Q: The target is a DUF5615 domain-containing protein from unclassified Chloroflexota: MKLVLDEHYSYRIAEQLRGRGYDVVAVVEQSKRRELRDDVLFEWAQREGRVLLTENVKDFMPLHHVRVARSEQHCGLLLTSSSRFPRSRSGIGKLADAIAAFLEAHAYDDSVKGGVVWL

The starting nanobody, numbered sequentially, is: EVQLVESGGGQVETGGSLRLSCQASGSIFSIINMAWFRQRPGKEREFVATIMVIDDETTYGSSVKGRFTISRDNAKSTVYLQMNSLKPEDTAVYYCYADMFSGSSWGQGTQVTVSS

The predicted pose of the binder on its target:
Amino acid sequence: MKLVLDEHYSYRIAEQLRGRGYDVVAVVEQSKRRELRDDVLFEWAQREGRVLLTENVKDFMPLHHVRVARSEQHCGLLLTSSSRFPRSRSGIGKLADAIAAFLEAHAYDDSVKGGVVWL
Amino acid sequence: EVQLVESGGGQVETGGSLRLSCQASGSIFSIINMAWFRQRPGKEREFVATIMVIDDETTYGSSVKGRFTISRDNAKSTVYLQMNSLKPEDTAVYYCYADMFSGSSWGQGTQVTVSS
Repeated sequence: MKLVLDEHYSYRIAEQLRGRGYDVVAVVEQSKRRELRDDVLFEWAQREGRVLLTENVKDFMPLHHVRVARSEQHCGLLLTSSSRFPRSRSGIGKLADAIAAFLEAHAYDDSVKGGVVWL
Repeated sequence: EVQLVESGGGQVETGGSLRLSCQASGSIFSIINMAWFRQRPGKEREFVATIMVIDDETTYGSSVKGRFTISRDNAKSTVYLQMNSLKPEDTAVYYCYADMFSGSSWGQGTQVTVSS
């Protein structure tokens, strides 16, 4: 499973996970100019074959539902919240561990493809 | 697996109201969100509304925002769509939908007809 973290997440989380052998990138690593609309980011994630991790439920659930309405696949949407996994310095390790556990639990499972899952 | 059964469809006059119901059964604790879609005559299926199970956060399609309300009954595993200020262009087959931890499920649909 390949994952991309939206622009709210530090590249350090992606670096830590890559050091542990996971295929994770952060959007902030892919562009020096960071005014990607949510639809553009979602399409980019599909072209890269990556599940998109975001806490922005209101903006990404409609994009998921547009594909559902059209019977179109996507690589998957992984939802999280800062209340459970803070983006603070003290929370980064906890978030990285949760992502790693998720990737391990879904290593042999296609259920994320085309779907929505909570971290 | 989750099974979804819609009810509450029918015929109503312009400006009227209808309430659709969708009852979920089976592995209902695996449900992440429940949603309504519709397919108008000669049109592609389109998103109407969704409600997230974890916090009841709701999202609406632009054509129905302010007129339709999605809600959930915790005790009955049931989702509702309250449709107010109905217009002839709201005539469609309405489908219930659920995302689960593993896969998704569709209801068979219920017809809503809004007469002039």

Every structure and binding effect here is computed, not measured.

What does mutating the binder's aspartate 99 to valine do to binding?

A: It greatly weakens predicted binding. Asp99, in CDR3, hydrogen-bonds to the target's His64. Valine's side chain cannot do that, and the variant finds no reliable binding position, suggesting that this spot needs a polar partner.

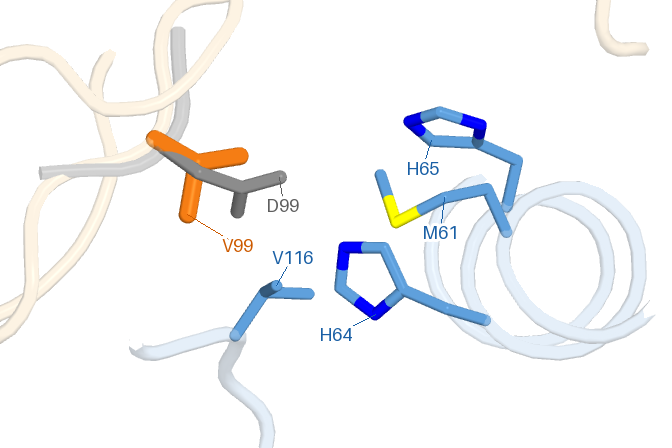
Aspartate 99 to valine, overlaid on the earlier pose near His64 and His65, with the old side chain gray, the new one orange and target residues blue. The close-ups each come from a single predicted structure, whose polar contacts are dashed; some don't hold up in repeat predictions, and the text doesn't count them.

Q: Hypothetically, would threonine 59 to arginine make binding worse or better?

A: Neither, as modelled. This CDR2 position still rests against the target's Pro62, and the longer arginine adds a hydrogen bond to His65. Elsewhere the binder's Ile32 gains contact with Trp118, but its Met52 and Glu57 lose contacts, so gains and losses may cancel. Threonine stays.

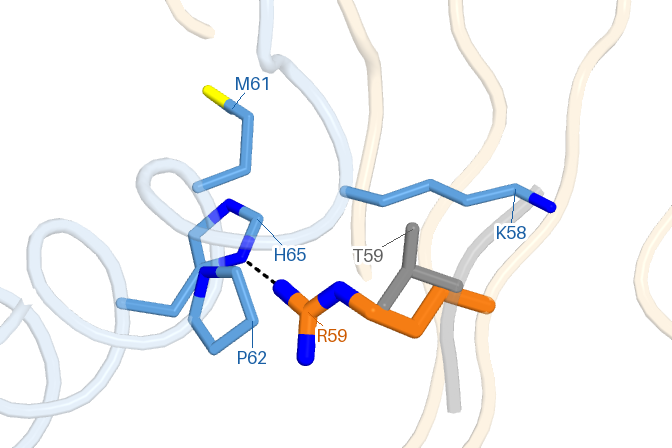
Threonine 59 to arginine, with target Pro62 and His65.

Q: How does aspartate 99 to tryptophan change affinity?

A: It is predicted to lower it sharply. The hydrogen bond to the target's His64 gives way to no dependable docking at all. A bulky ring seems no better than valine at replacing a small, charged hydrogen-bond acceptor.

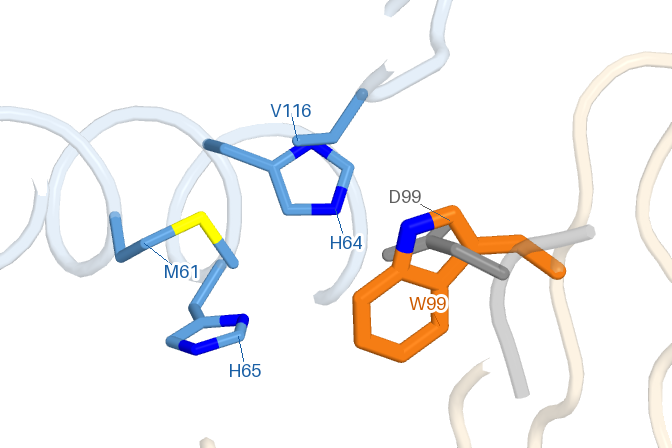
Aspartate 99 to tryptophan, with target His64 and His65.

Q: How does the glutamate 57 to tryptophan variant stack up against the working design?

A: Roughly level in predicted binding. Either side chain lies against the target's Lys58, so the negative charge at this CDR2 position appears dispensable here. The binder's Met52 loses contact with Met61, and its Thr59 with Pro62. Glutamate is retained.

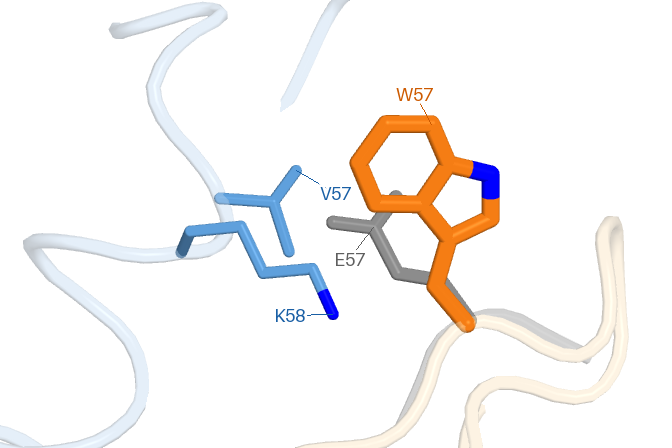
Glutamate 57 to tryptophan, with target Val57 and Lys58.

Q: Is the tyrosine 97 to leucine variant predicted to bind less well than the working design?

A: Yes, much weaker binding is predicted. Tyr97, in CDR3, presses against Val68 on a target helix, whereas the leucine variant has no convincing bound arrangement. Being hydrophobic is apparently not enough; the flat ring or its hydroxyl may matter.

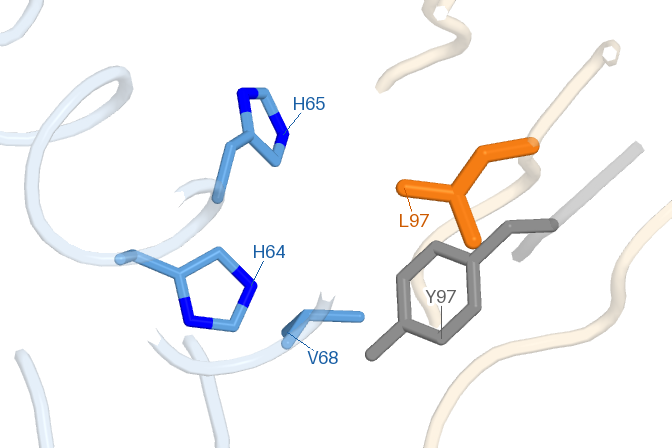
Tyrosine 97 to leucine, with target His64, His65 and Val68.

Q: What does methionine 52 to leucine do to binding?

A: It weakens binding in the prediction. Met52, in CDR2, touches the target's Val57, Met61 and Trp118, while leucine keeps only Val57, despite small packing gains elsewhere. A flexible, unbranched chain probably spans this hydrophobic patch better.

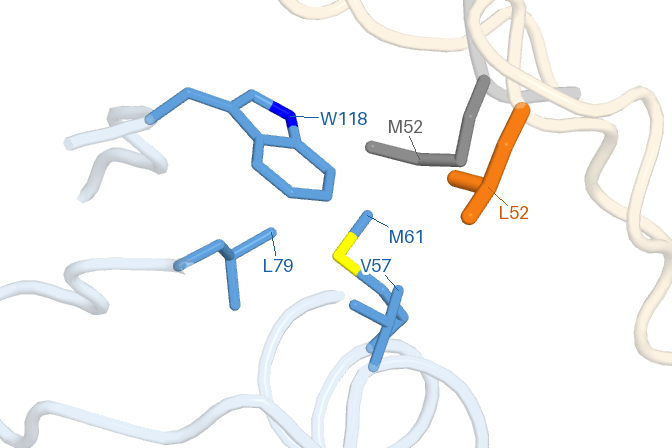
Methionine 52 to leucine, with target Val57, Met61 and Trp118.

Q: Would isoleucine 32 to valine make the binder worse or better?

A: Worse, by prediction. Ile32, in CDR1, sits against Val116 on a target strand, and valine, one carbon smaller, makes no lasting contact. The binder's Met52, Glu57 and Thr59 also lose contacts, so isoleucine's reach may help seat the neighbouring loop.

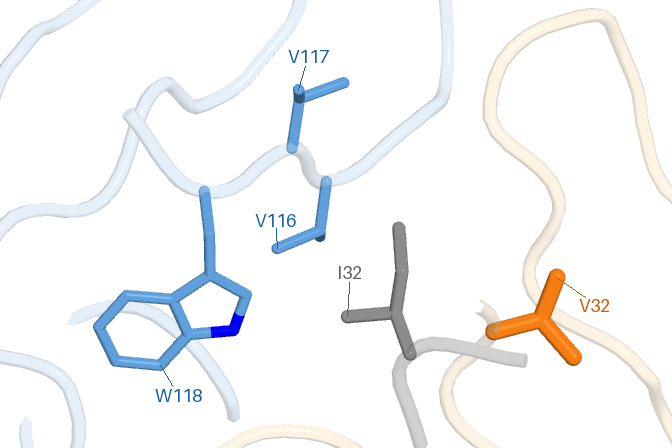
Isoleucine 32 to valine, with target Val116, Val117 and Trp118.

Q: How does tyrosine 97 to tryptophan change affinity?

A: It is expected to fall steeply. Tyrosine's contact with the target's Val68 is lost along with any credible docking. With leucine also poor, the site seems sensitive to size and shape, beyond simply needing an aromatic ring.

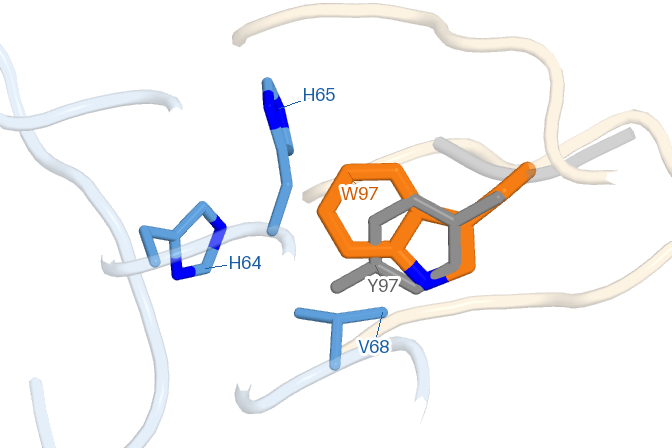
Tyrosine 97 to tryptophan, with target His64, His65 and Val68.

Q: Where does serine 102 to glycine stand against the working design?

A: Ahead of it in predicted binding, so this becomes the working design. Both residues only graze the target's Ser111, but the binder's Ile32 now reaches Trp118 and its Phe101 meets Val117. Glycine's backbone freedom may let CDR3 settle against that strand.

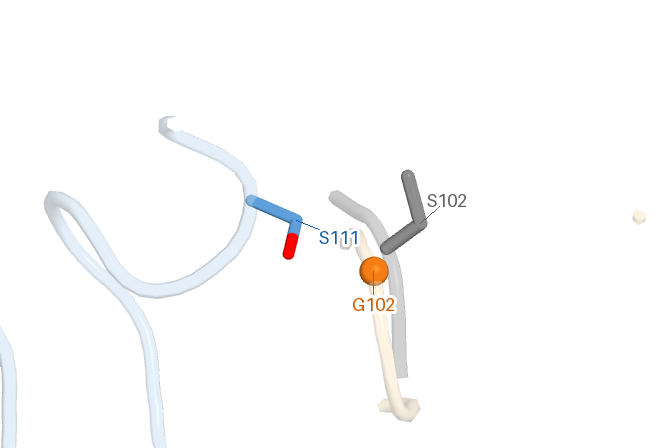
Serine 102 to glycine, with target Ser111.

Q: Is the methionine 52 to lysine variant expected to bind less well?

A: Yes, far weaker binding is expected. Methionine's contacts with the target's Val57, Met61 and Trp118 give way to no trustworthy complex. Lysine is also long and unbranched, but burying its charge in that hydrophobic patch is probably costly.

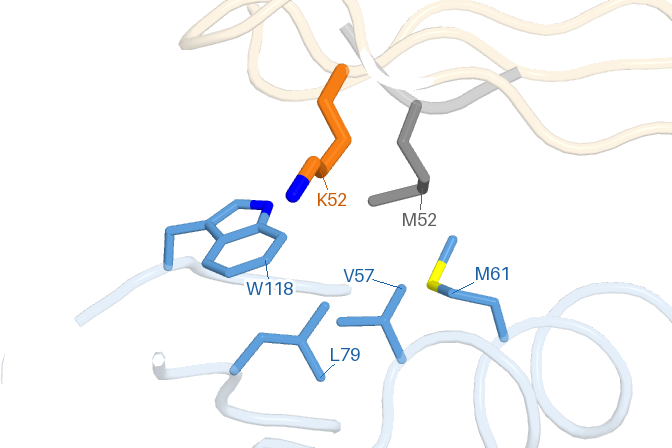
Methionine 52 to lysine, with target Val57, Met61 and Trp118.

Q: What does isoleucine 32 to phenylalanine do to binding?

A: It weakens modelled binding severely. Isoleucine touches the target's Val116 and Trp118, while phenylalanine holds on to neither. Since both a smaller and a larger side chain lose contact, the site appears to need a close fit.

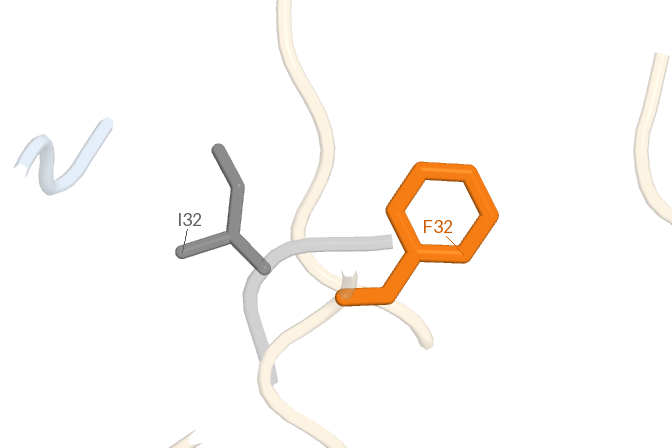
Isoleucine 32 to phenylalanine, with the old binder overlaid on the new pose and no target residue near enough to show.

Q: Hypothetically, would phenylalanine 101 to glutamine make binding worse or better?

A: Better, as computed, and glutamine joins the working design. Phe101, in CDR3, leans on the target's His106 and Val117. Glutamine gives up His106, keeps Val117, and both touches Trp118 and hydrogen-bonds to its backbone. The binder's Asp99 also gains a hydrogen bond to His65. An amide can satisfy exposed backbone groups as phenylalanine cannot, which plausibly explains the gain.

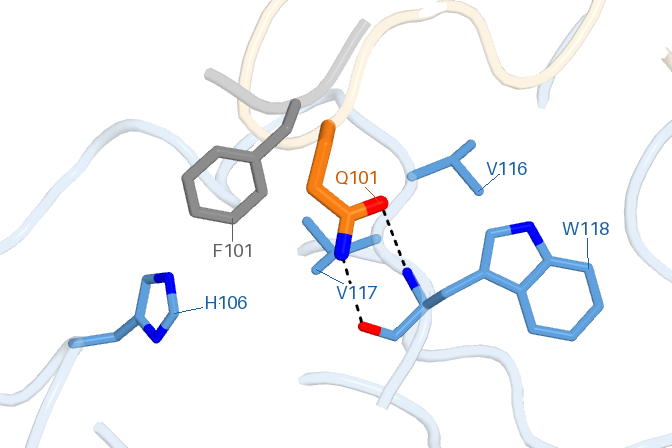
Phenylalanine 101 to glutamine, with target His106, Val117 and Trp118.

Q: How does isoleucine 31 to leucine change affinity?

A: It leaves predicted affinity about the same. Neither residue at this CDR1 position has a persistent contact with the target, so exchanging similar side chains would be expected to matter little. Isoleucine stays.

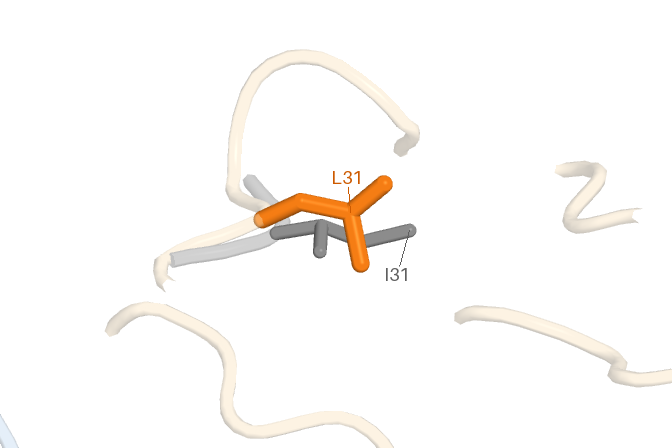
Isoleucine 31 to leucine, with no target residue near enough to show.

Q: How does tyrosine 97 to alanine stack up against the working design?

A: Behind it in predicted binding. Alanine cannot reach the target's Val68, although the binder's Gly102 gains a backbone-to-backbone hydrogen bond with Val116. The loss is milder than with leucine or tryptophan. Perhaps a gap is tolerated better than a misfit, though those mutations were made in an earlier design.

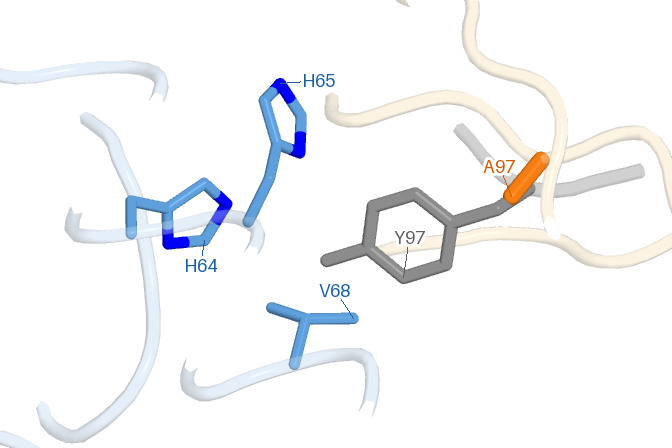
Tyrosine 97 to alanine, with target His64, His65 and Val68.

Q: Is the asparagine 33 to tyrosine variant predicted to bind less well than the working design?

A: Yes, a large drop is predicted. Asn33, in CDR1, hydrogen-bonds to the target's His65. Tyrosine instead contacts Met61, His64 and His65 and bonds to His64, while the binder's Asp99 gains a bond to the Val116 backbone. However, the binder's Ile32 loses Trp118, its Met52 loses Val57, and its Arg45 loses a bond to the Val68 backbone. The ring may wedge the surfaces apart.

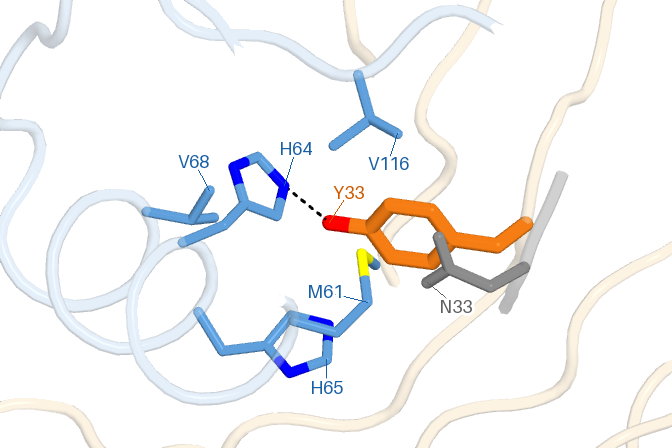
Asparagine 33 to tyrosine, with target Met61, His64 and His65.

Q: What does isoleucine 54 to leucine do to binding?

A: Nothing notable; predicted binding holds steady. Both side chains rest on the target's Trp118, so this CDR2 position seems indifferent to where the chain branches. Isoleucine is kept.

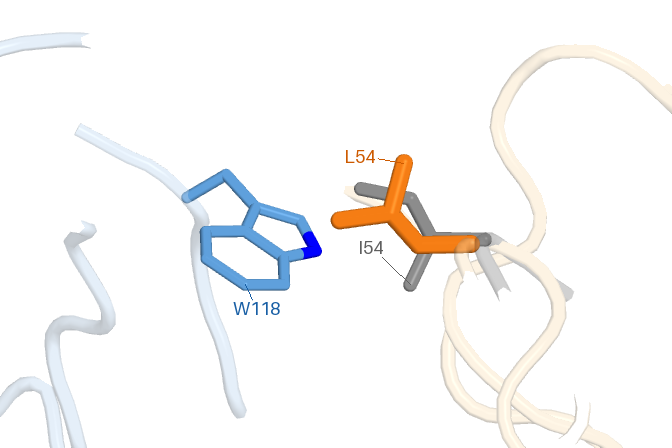
Isoleucine 54 to leucine, with target Trp118.

Q: Would methionine 34 to valine, together with methionine 100 to leucine, make binding worse or better?

A: Better in the prediction, and both enter the working design. Position 34, in CDR1, has no stable target contact before or after, and position 100, in CDR3, only brushes the target's Val116 either way. The contacts do not explain the gain, and neither mutation can be credited alone.

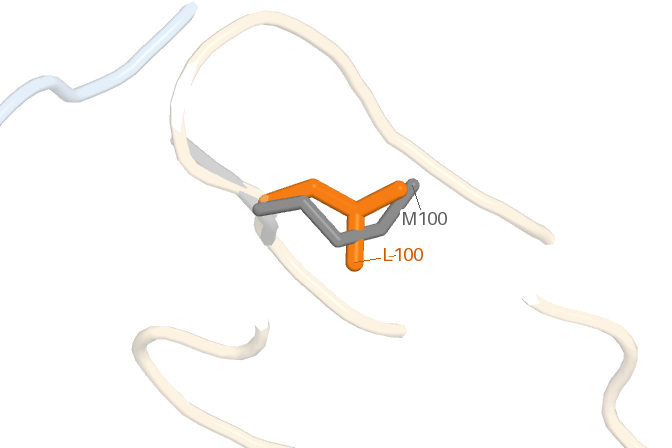
Methionine 100 to leucine, with no target residue near enough to show.

Q: How do isoleucine 32 to valine and aspartate 99 to threonine together change affinity?

A: They are expected to lower it greatly. Valine here keeps isoleucine's contacts with the target's Val116 and Trp118. Threonine retains a hydrogen bond to His64 and touches Val116, but loses aspartate's packing on His64 and bond to His65. That loss may matter, but valine alone was unfavorable earlier, so the blame cannot be divided. Neither is kept.

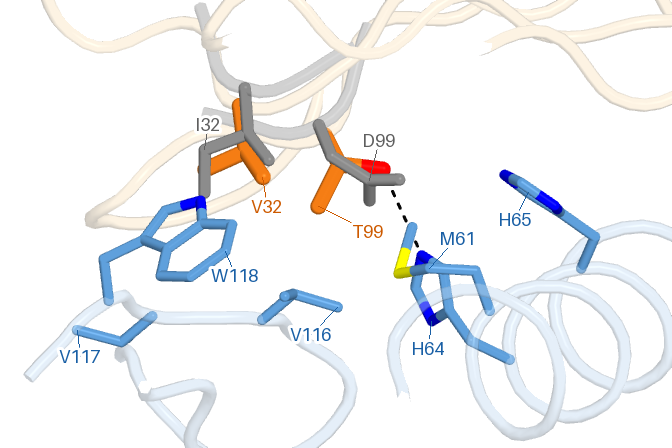
Isoleucine 32 to valine and aspartate 99 to threonine, with target His64, His65, Val116 and Trp118.

Q: Which design is best overall?

A: The one carrying serine 102 to glycine, phenylalanine 101 to glutamine, methionine 34 to valine and methionine 100 to leucine. It is predicted to bind far better than the start, with a confidently modelled interface: EVQLVESGGGQVETGGSLRLSCQASGSIFSIINVAWFRQRPGKEREFVATIMVIDDETTYGSSVKGRFTISRDNAKSTVYLQMNSLKPEDTAVYYCYADLQGGSSWGQGTQVTVSS

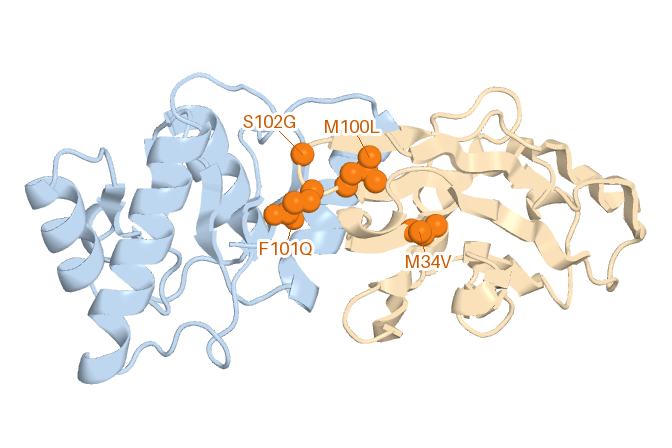
The final complex, with the target pale blue, the binder pale orange and side chains that differ from the start as orange spheres.

Q: What does this target want from a binder?

A: The predictions favor compact polar partners for the target's His64 and His65, supplied by the binder's Asp99 and Asn33. Around them they favor closely fitted packing: the binder's Tyr97 on Val68, Met52 on Val57 and Met61, and Ile32 on Val116 and Trp118. In CDR3, they favor glutamine at 101 to bond with the target's Trp118 backbone, glycine at 102, and leucine at 100 paired with valine at 34 in CDR1.

The framework contributes too, although no step tests it. The binder's Phe37, Phe47 and Trp106 cover the target's helical stretch from His65 to Ala69, its Glu44 forms a salt bridge with Arg70, and its Arg45 hydrogen-bonds to Ser71 and nearby backbone.

Binder positions 31, 54, 57 and 59 each tolerate the substitution tried. The predictions disfavor hydrophobic replacements at 99, bulk at 33, branching or positive charge at 52, and resizing the side chains at 32 or 97.